The target was an Immunity protein 35 domain-containing protein from Microbacteriaceae.

Target sequence: MMLTFDDALRIAAEHFGEPFAPDGWEDGGAFLVTPQRVVDDESRGLVMAGGAWITVDRATGAIESWPHLDYLDRVNGMRRVRSAR

Starting minibinder: SEILEKGGYVALANIVEDENGNEIERAYAMVRYDPSLGPDQEREVLIPEELKGKNITVKVVPELPGLKVKVLKSTSESVKLIIQKQ

In silico complex, binder last:
Amino acid sequence: MMLTFDDALRIAAEHFGEPFAPDGWEDGGAFLVTPQRVVDDESRGLVMAGGAWITVDRATGAIESWPHLDYLDRVNGMRRVRSAR
Amino acid sequence: SEILEKGGYVALANIVEDENGNEIERAYAMVRYDPSLGPDQEREVLIPEELKGKNITVKVVPELPGLKVKVLKSTSESVKLIIQKQ
């Protein structure tokens, strides 16, 4: 059973205890999700060094964190996805 | 490259140097580059809390050929810069 992006946002928000942005990215295996806090900073032009990509597996809901450079090519191959809500 | 034409995430290498110019730390900030927003895109890179108040310099180098960074202002709190297409 394949999860939706809205499922991924709910799973991530429950796991991390904070809201996640309604816009994200996807490919055949995973959703890329971002805390709303990070998106808000980015809208002001603020960039923090460090951190990781956060993904939710489309099939299982497993949450993974990836160092930015290790996943950059994959992330750049993803397509945009938006919450239906 | 495709990122310069269609956009994508670019790694900015934030290189922390001591007062003698030696690299003591390096970290990567991910910035969404969008060519439709124009050739010059302003960002502010925040200095990590554990390094504030130290005598350090932060250099920012884009990890994508065809982009460069122009530093506008450097303080103990942050580096304001413009990401530019060459």

Nothing was tested at the bench, so every structure and every effect on binding described here is a model's prediction.

The first mutant, V45I, was predicted to be harmless. Val45, on the binder's third strand, only grazed the target's Val47, and isoleucine extended that light touch to Ala49. Binder Ala27 also settled against Ala49, but these additions brought no clear advantage, and the starting design remained the running best.

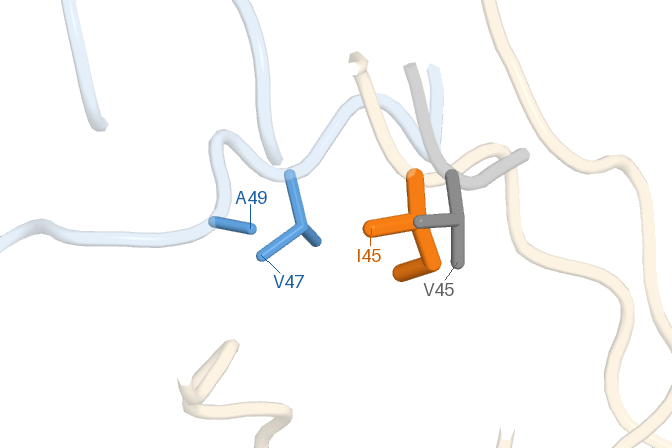
V45I beside Val47 and Ala49, with the old side chain gray, the new one orange and the target's residues blue. The close-ups each come from a single predicted structure, whose polar contacts are dashed; a bond that most other predictions lack is treated as absent in the text.

A11E gave a poorer predicted binder. Ala11, on the first strand, lay just within reach of the target's helical Leu69 and Leu72, and with glutamate there the binder could not be placed reliably. A larger, charged side chain probably had little room or water beside these leucines.

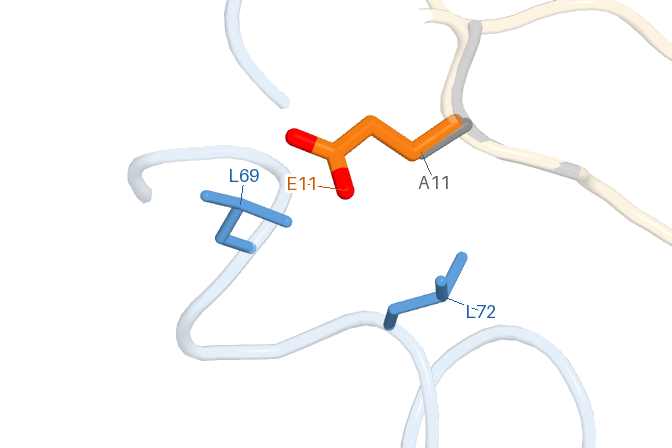
A11E with the target's Leu69 and Leu72.

V31E was predicted to be harmful as well. Val31, on the second strand, had rested against the target's Val47, whereas the mutant had no dependable binding arrangement. The likely cost was trading a hydrophobic contact for a partly buried carboxylate.

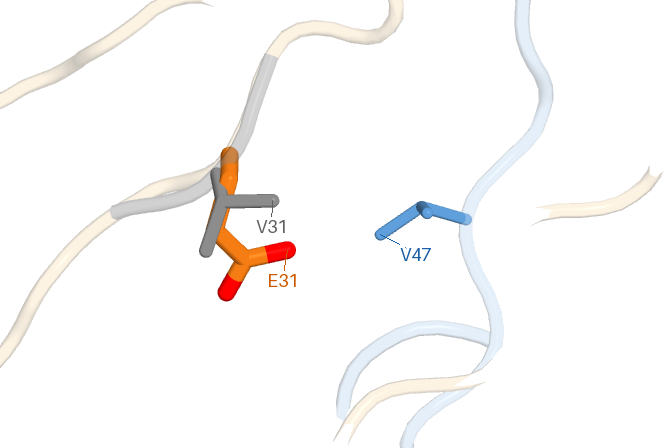
V31E next to Val47 of the target.

With I3L, predicted binding was essentially unchanged. In the binder's first helix, either isomer merely brushed the target's Asn76, so moving the side chain's branch point seemed to matter little. Ile3 stayed.

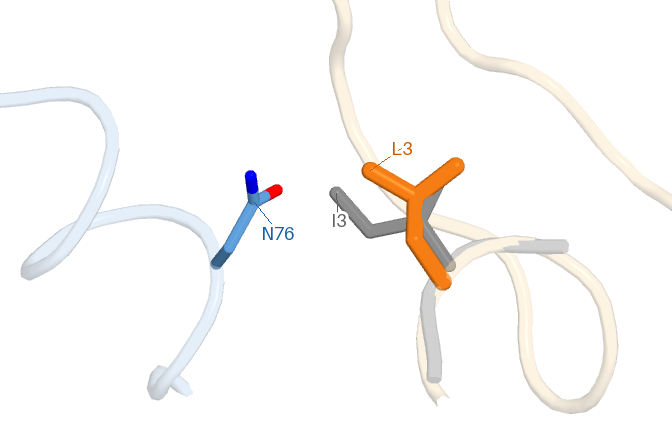
I3L and the target's Asn76.

E44F came out neutral in the prediction and was not kept. Glu44, on the third strand, made main-chain hydrogen bonds with the target's Gly45 and Val47 and leaned on its Leu46. Phenylalanine preserved all of this, suggesting that the backbone pairing mattered more here than the side chain's charge or size.

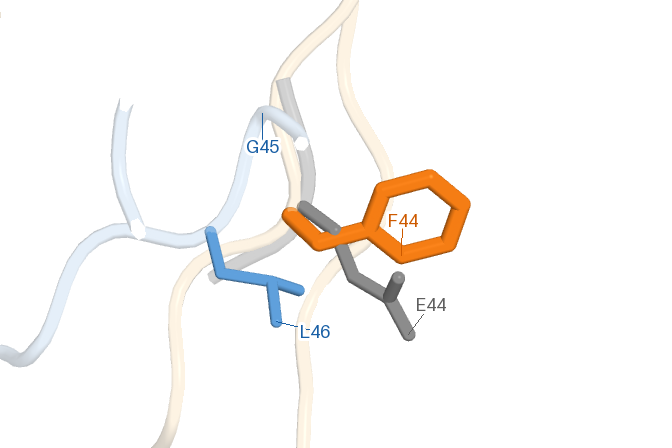
E44F alongside target residues Gly45 and Leu46.

The Y9E mutant was a poorer predicted binder. Tyr9, on the first strand, had packed against the target's Trp53 and Val75, with a backbone hydrogen bond to Asn76. Glutamate left no trustworthy model of the complex, presumably because a short acid could not replace an aromatic ring on that nonpolar surface.

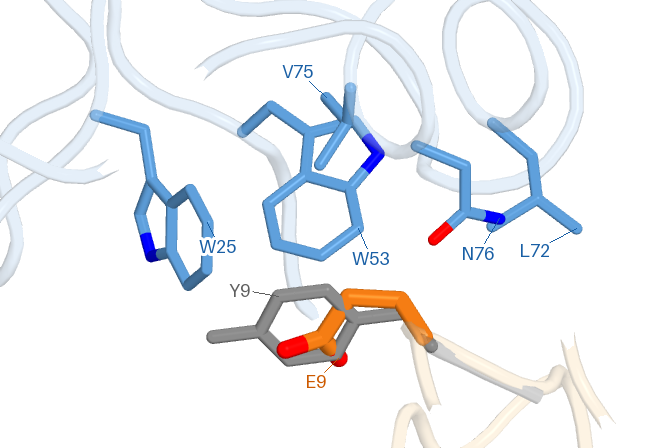
Y9E among the target's Trp25, Trp53, Leu72, Val75 and Asn76.

A29W, too, was predicted to be harmful. The methyl group of Ala29, on the second strand, sat against Ala49 in a target loop. No convincing complex emerged with tryptophan, whose indole was probably too large for a place where the chains came so close.

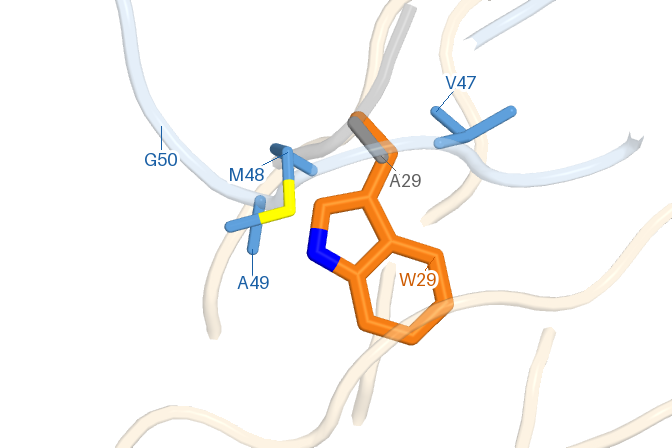
A29W with target residues Val47, Met48, Ala49 and Gly50.

I47L produced a better predicted binder and became the running best. Neither isoleucine nor leucine at this binder loop position touched the target consistently, so the contacts did not explain the gain. An effect on the loop's shape, just beyond the third strand, was one possibility.

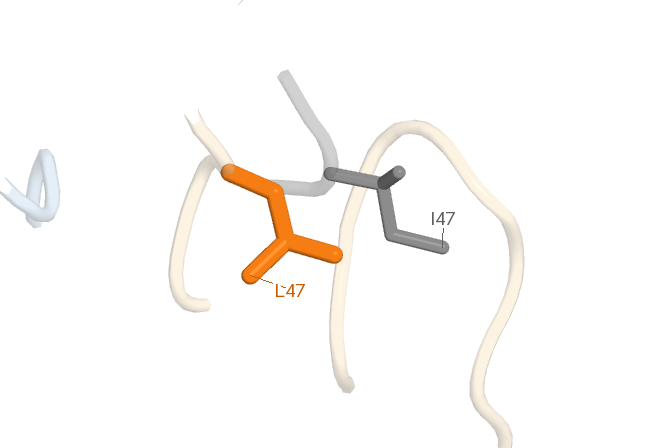
I47L in the binder, with no target residue near enough to be drawn.

Added to that design, M30A was predicted to be helpful and was carried forward. Met30, on the second strand, had reached the target's Trp53, His68, Leu69 and Leu72. Alanine gave up the leucines, kept Trp53 and His68, and added a backbone hydrogen bond to His68. Elsewhere, binder Tyr9, Ala27 and Val45 gained packing against the target's Trp25, Ala49 and Val47, respectively. Removing a long side chain may have let the whole sheet sit closer.

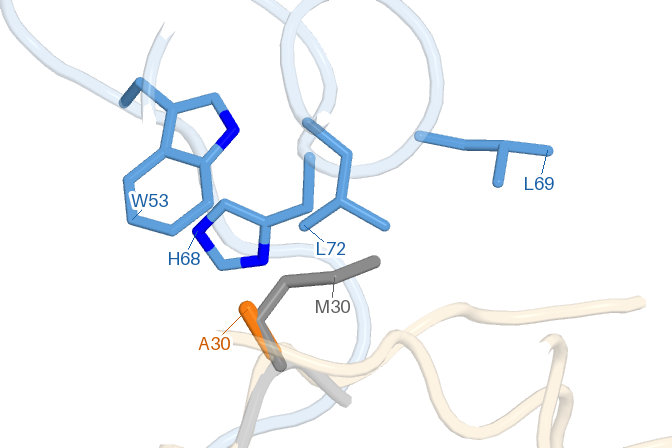
M30A facing the target's Trp53, His68, Leu69 and Leu72.

I3R made a poorer predicted binder than the new running best. Where Ile3 had skimmed the target's Asn76, arginine lay against it and hydrogen-bonded to its backbone. Binder Lys6 also gained contacts with the target's Trp25 and Met78, and binder Ala11 with Leu72. However, the Tyr9 and Ala27 packing and the Ala30 hydrogen bond that had arrived with M30A disappeared. The new contacts at the helix may have drawn the sheet out of a more favorable position.

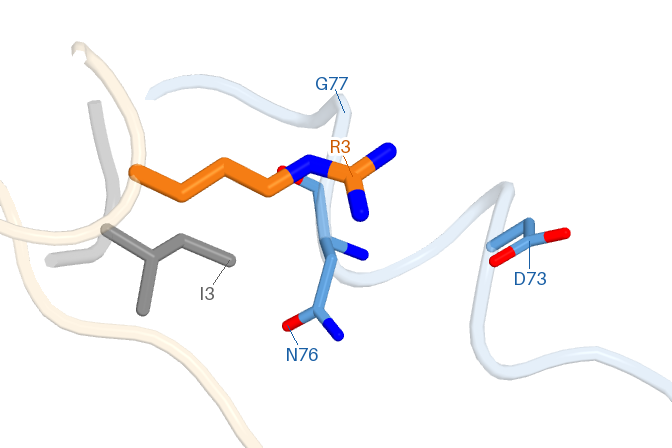
I3R near target Asp73, Asn76 and Gly77, with the old binder superposed on the new pose.

The V45W substitution was predicted to be harmful. Tryptophan still covered the target's Val47 and Ala49, and binder Arg43 picked up a contact with Val47, but binder Leu46 lost its main-chain hydrogen bonds to both of those target residues. The bulky ring seemed to pry the paired strands apart.

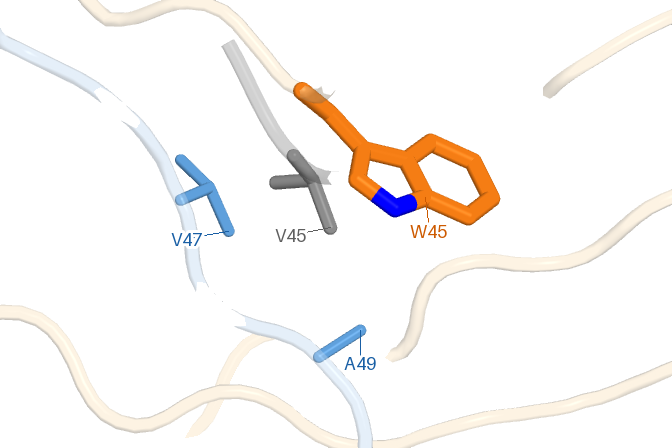
V45W against the target's Val47 and Ala49.

At the same position, V45M gave a far poorer predicted binder. Methionine retained the target's Val47 but lost Ala49, and binder Arg43 came away from the target's Gly45. Together with the isoleucine and tryptophan results, this suggested a preference for a compact, beta-branched residue that supports a strand, though the lost contacts hardly explained so large a drop.

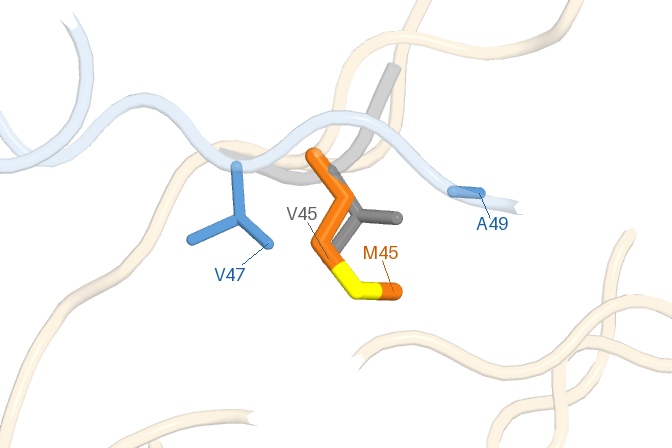
V45M with Val47 and Ala49 of the target.

For P48V, the predicted effect was harmful. Pro48, in the loop after the third strand, lightly touched the target's Ala49, and valine touched both Ala49 and Gly50 just as lightly. The contacts offered no explanation, but proline's ring may have helped hold the loop in shape.

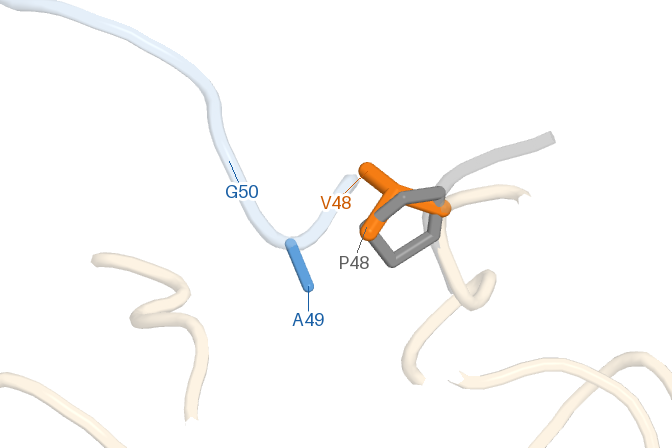
P48V beside target residues Ala49 and Gly50.

L46M was predicted to be harmless, and the running best stood. Like binder Leu46 on the third strand, methionine lay against the target's Leu46 and Met48 and paired through its backbone with Val47 and Ala49. Another hydrophobic side chain of similar size apparently served equally well.

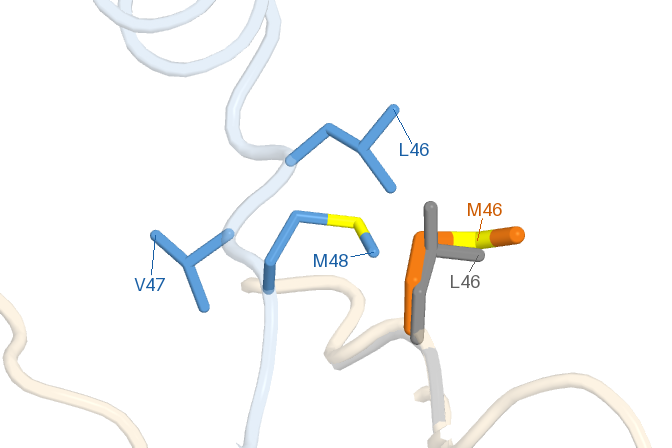
L46M with the target's Leu46, Val47 and Met48.

R32L made little difference to predicted binding and was set aside. Arg32, on the second strand, packed against the target's Trp25 but sat near the like charge of its Arg80. Leucine lost the tryptophan contact and only grazed Arg80, so relief from repulsion may have been offset by lost packing.

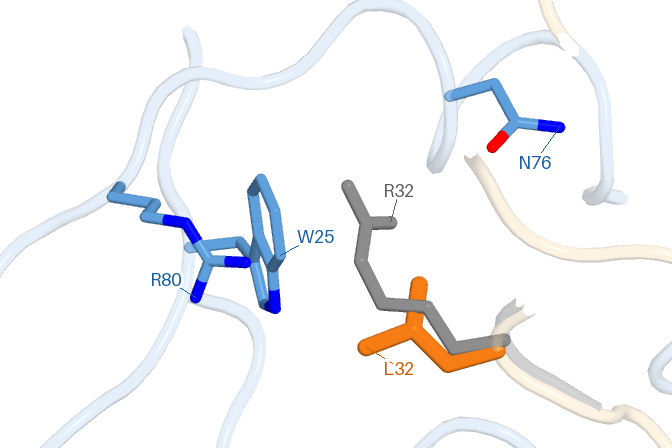
R32L among target residues Trp25, Asn76 and Arg80.

The E63L mutant was a better predicted binder and took over as the running best. Glu63, in a binder loop, had scarcely reached the target's Leu69, whereas leucine packed against it. A nonpolar partner plausibly suited this helical leucine, which binder Tyr28 also contacted, better than a carboxylate did.

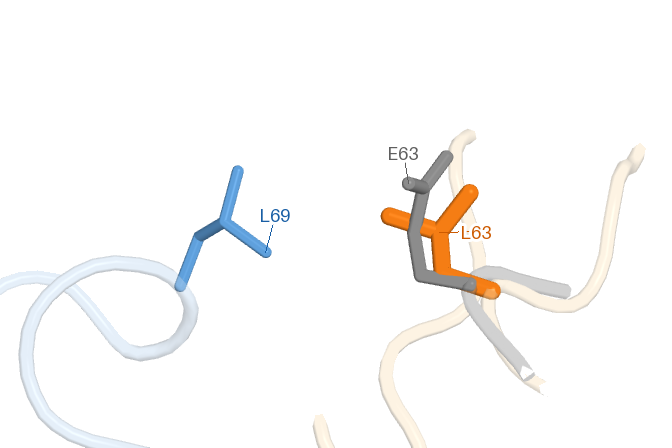
E63L next to the target's Leu69.

R43K was neither helpful nor harmful in the prediction. Arg43, on the third strand, rested on the target's Gly45, while lysine kept the charge but made only glancing contact. That packing alone seemed to contribute little, and arginine was retained.

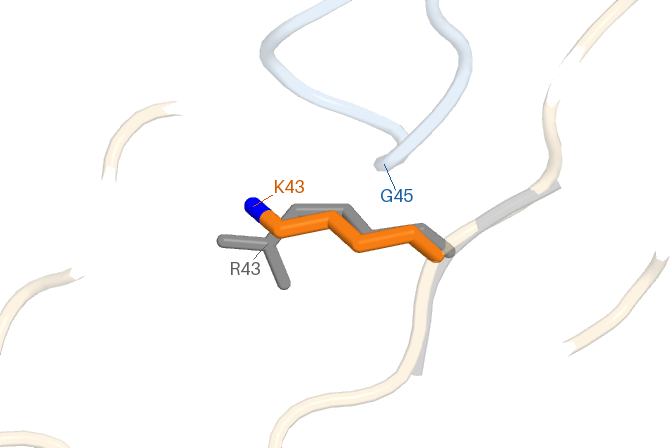
R43K and Gly45 of the target.

L46F yielded a comparable predicted binder and was not adopted. In the running best, binder Leu46 packed against the target's Leu46, and phenylalanine also reached Met48 while keeping the backbone bonds to Val47 and Ala49. Binder Glu44 lost its packing with the target's Leu46, so one contact may simply have replaced another.

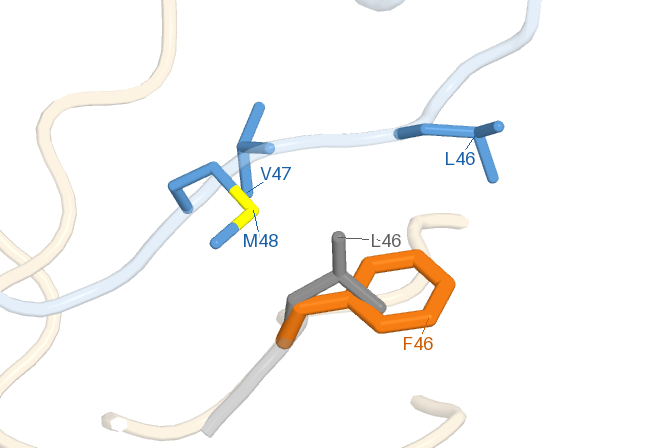
L46F alongside target Leu46, Val47 and Met48.

The best design overall carried M30A+I47L+E63L and was a far better predicted binder than the start, with a confidently modelled interface.

Final sequence: SEILEKGGYVALANIVEDENGNEIERAYAAVRYDPSLGPDQEREVLLPEELKGKNITVKVVPLLPGLKVKVLKSTSESVKLIIQKQ

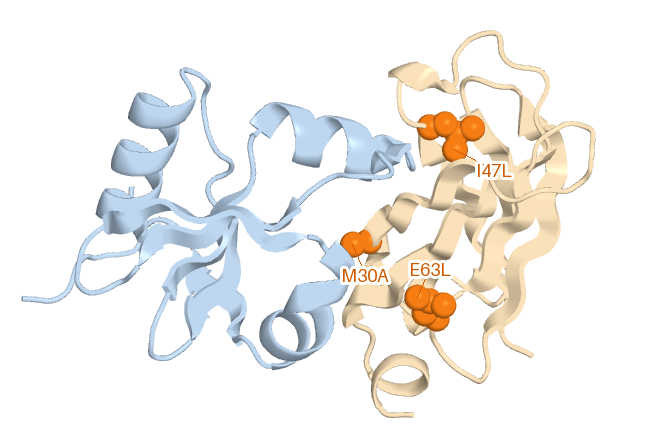
The final complex, with the target pale blue, the binder pale orange and the side chains that differ from the start as orange spheres.

Against this target, the predictions favored a binder whose backbone paired with the stretch from Gly45 to Gly50, through binder Glu44, Leu46 and Tyr28. With that pairing intact, binder position 44 accepted phenylalanine, and position 46 methionine or phenylalanine. Between them, position 45 favored valine, with isoleucine tolerated in the starting design.

Around this pairing, the predictions favored nonpolar binder side chains sized to their sites: aromatic Tyr9 on the target's Trp25, Trp53 and Val75, small Ala29 on its Ala49, small Ala30 on its Trp53 and His68, Val31 on its Val47, and Leu63 on its Leu69. The binder loop after the third strand fared best with Leu47 and Pro48, for reasons the contacts left open. The binder substitutions to avoid, by these predictions, were glutamate at 9, 11 or 31, tryptophan at 29, tryptophan or methionine at 45, valine at 48, and arginine at 3, where new contacts came at the expense of those made by the sheet.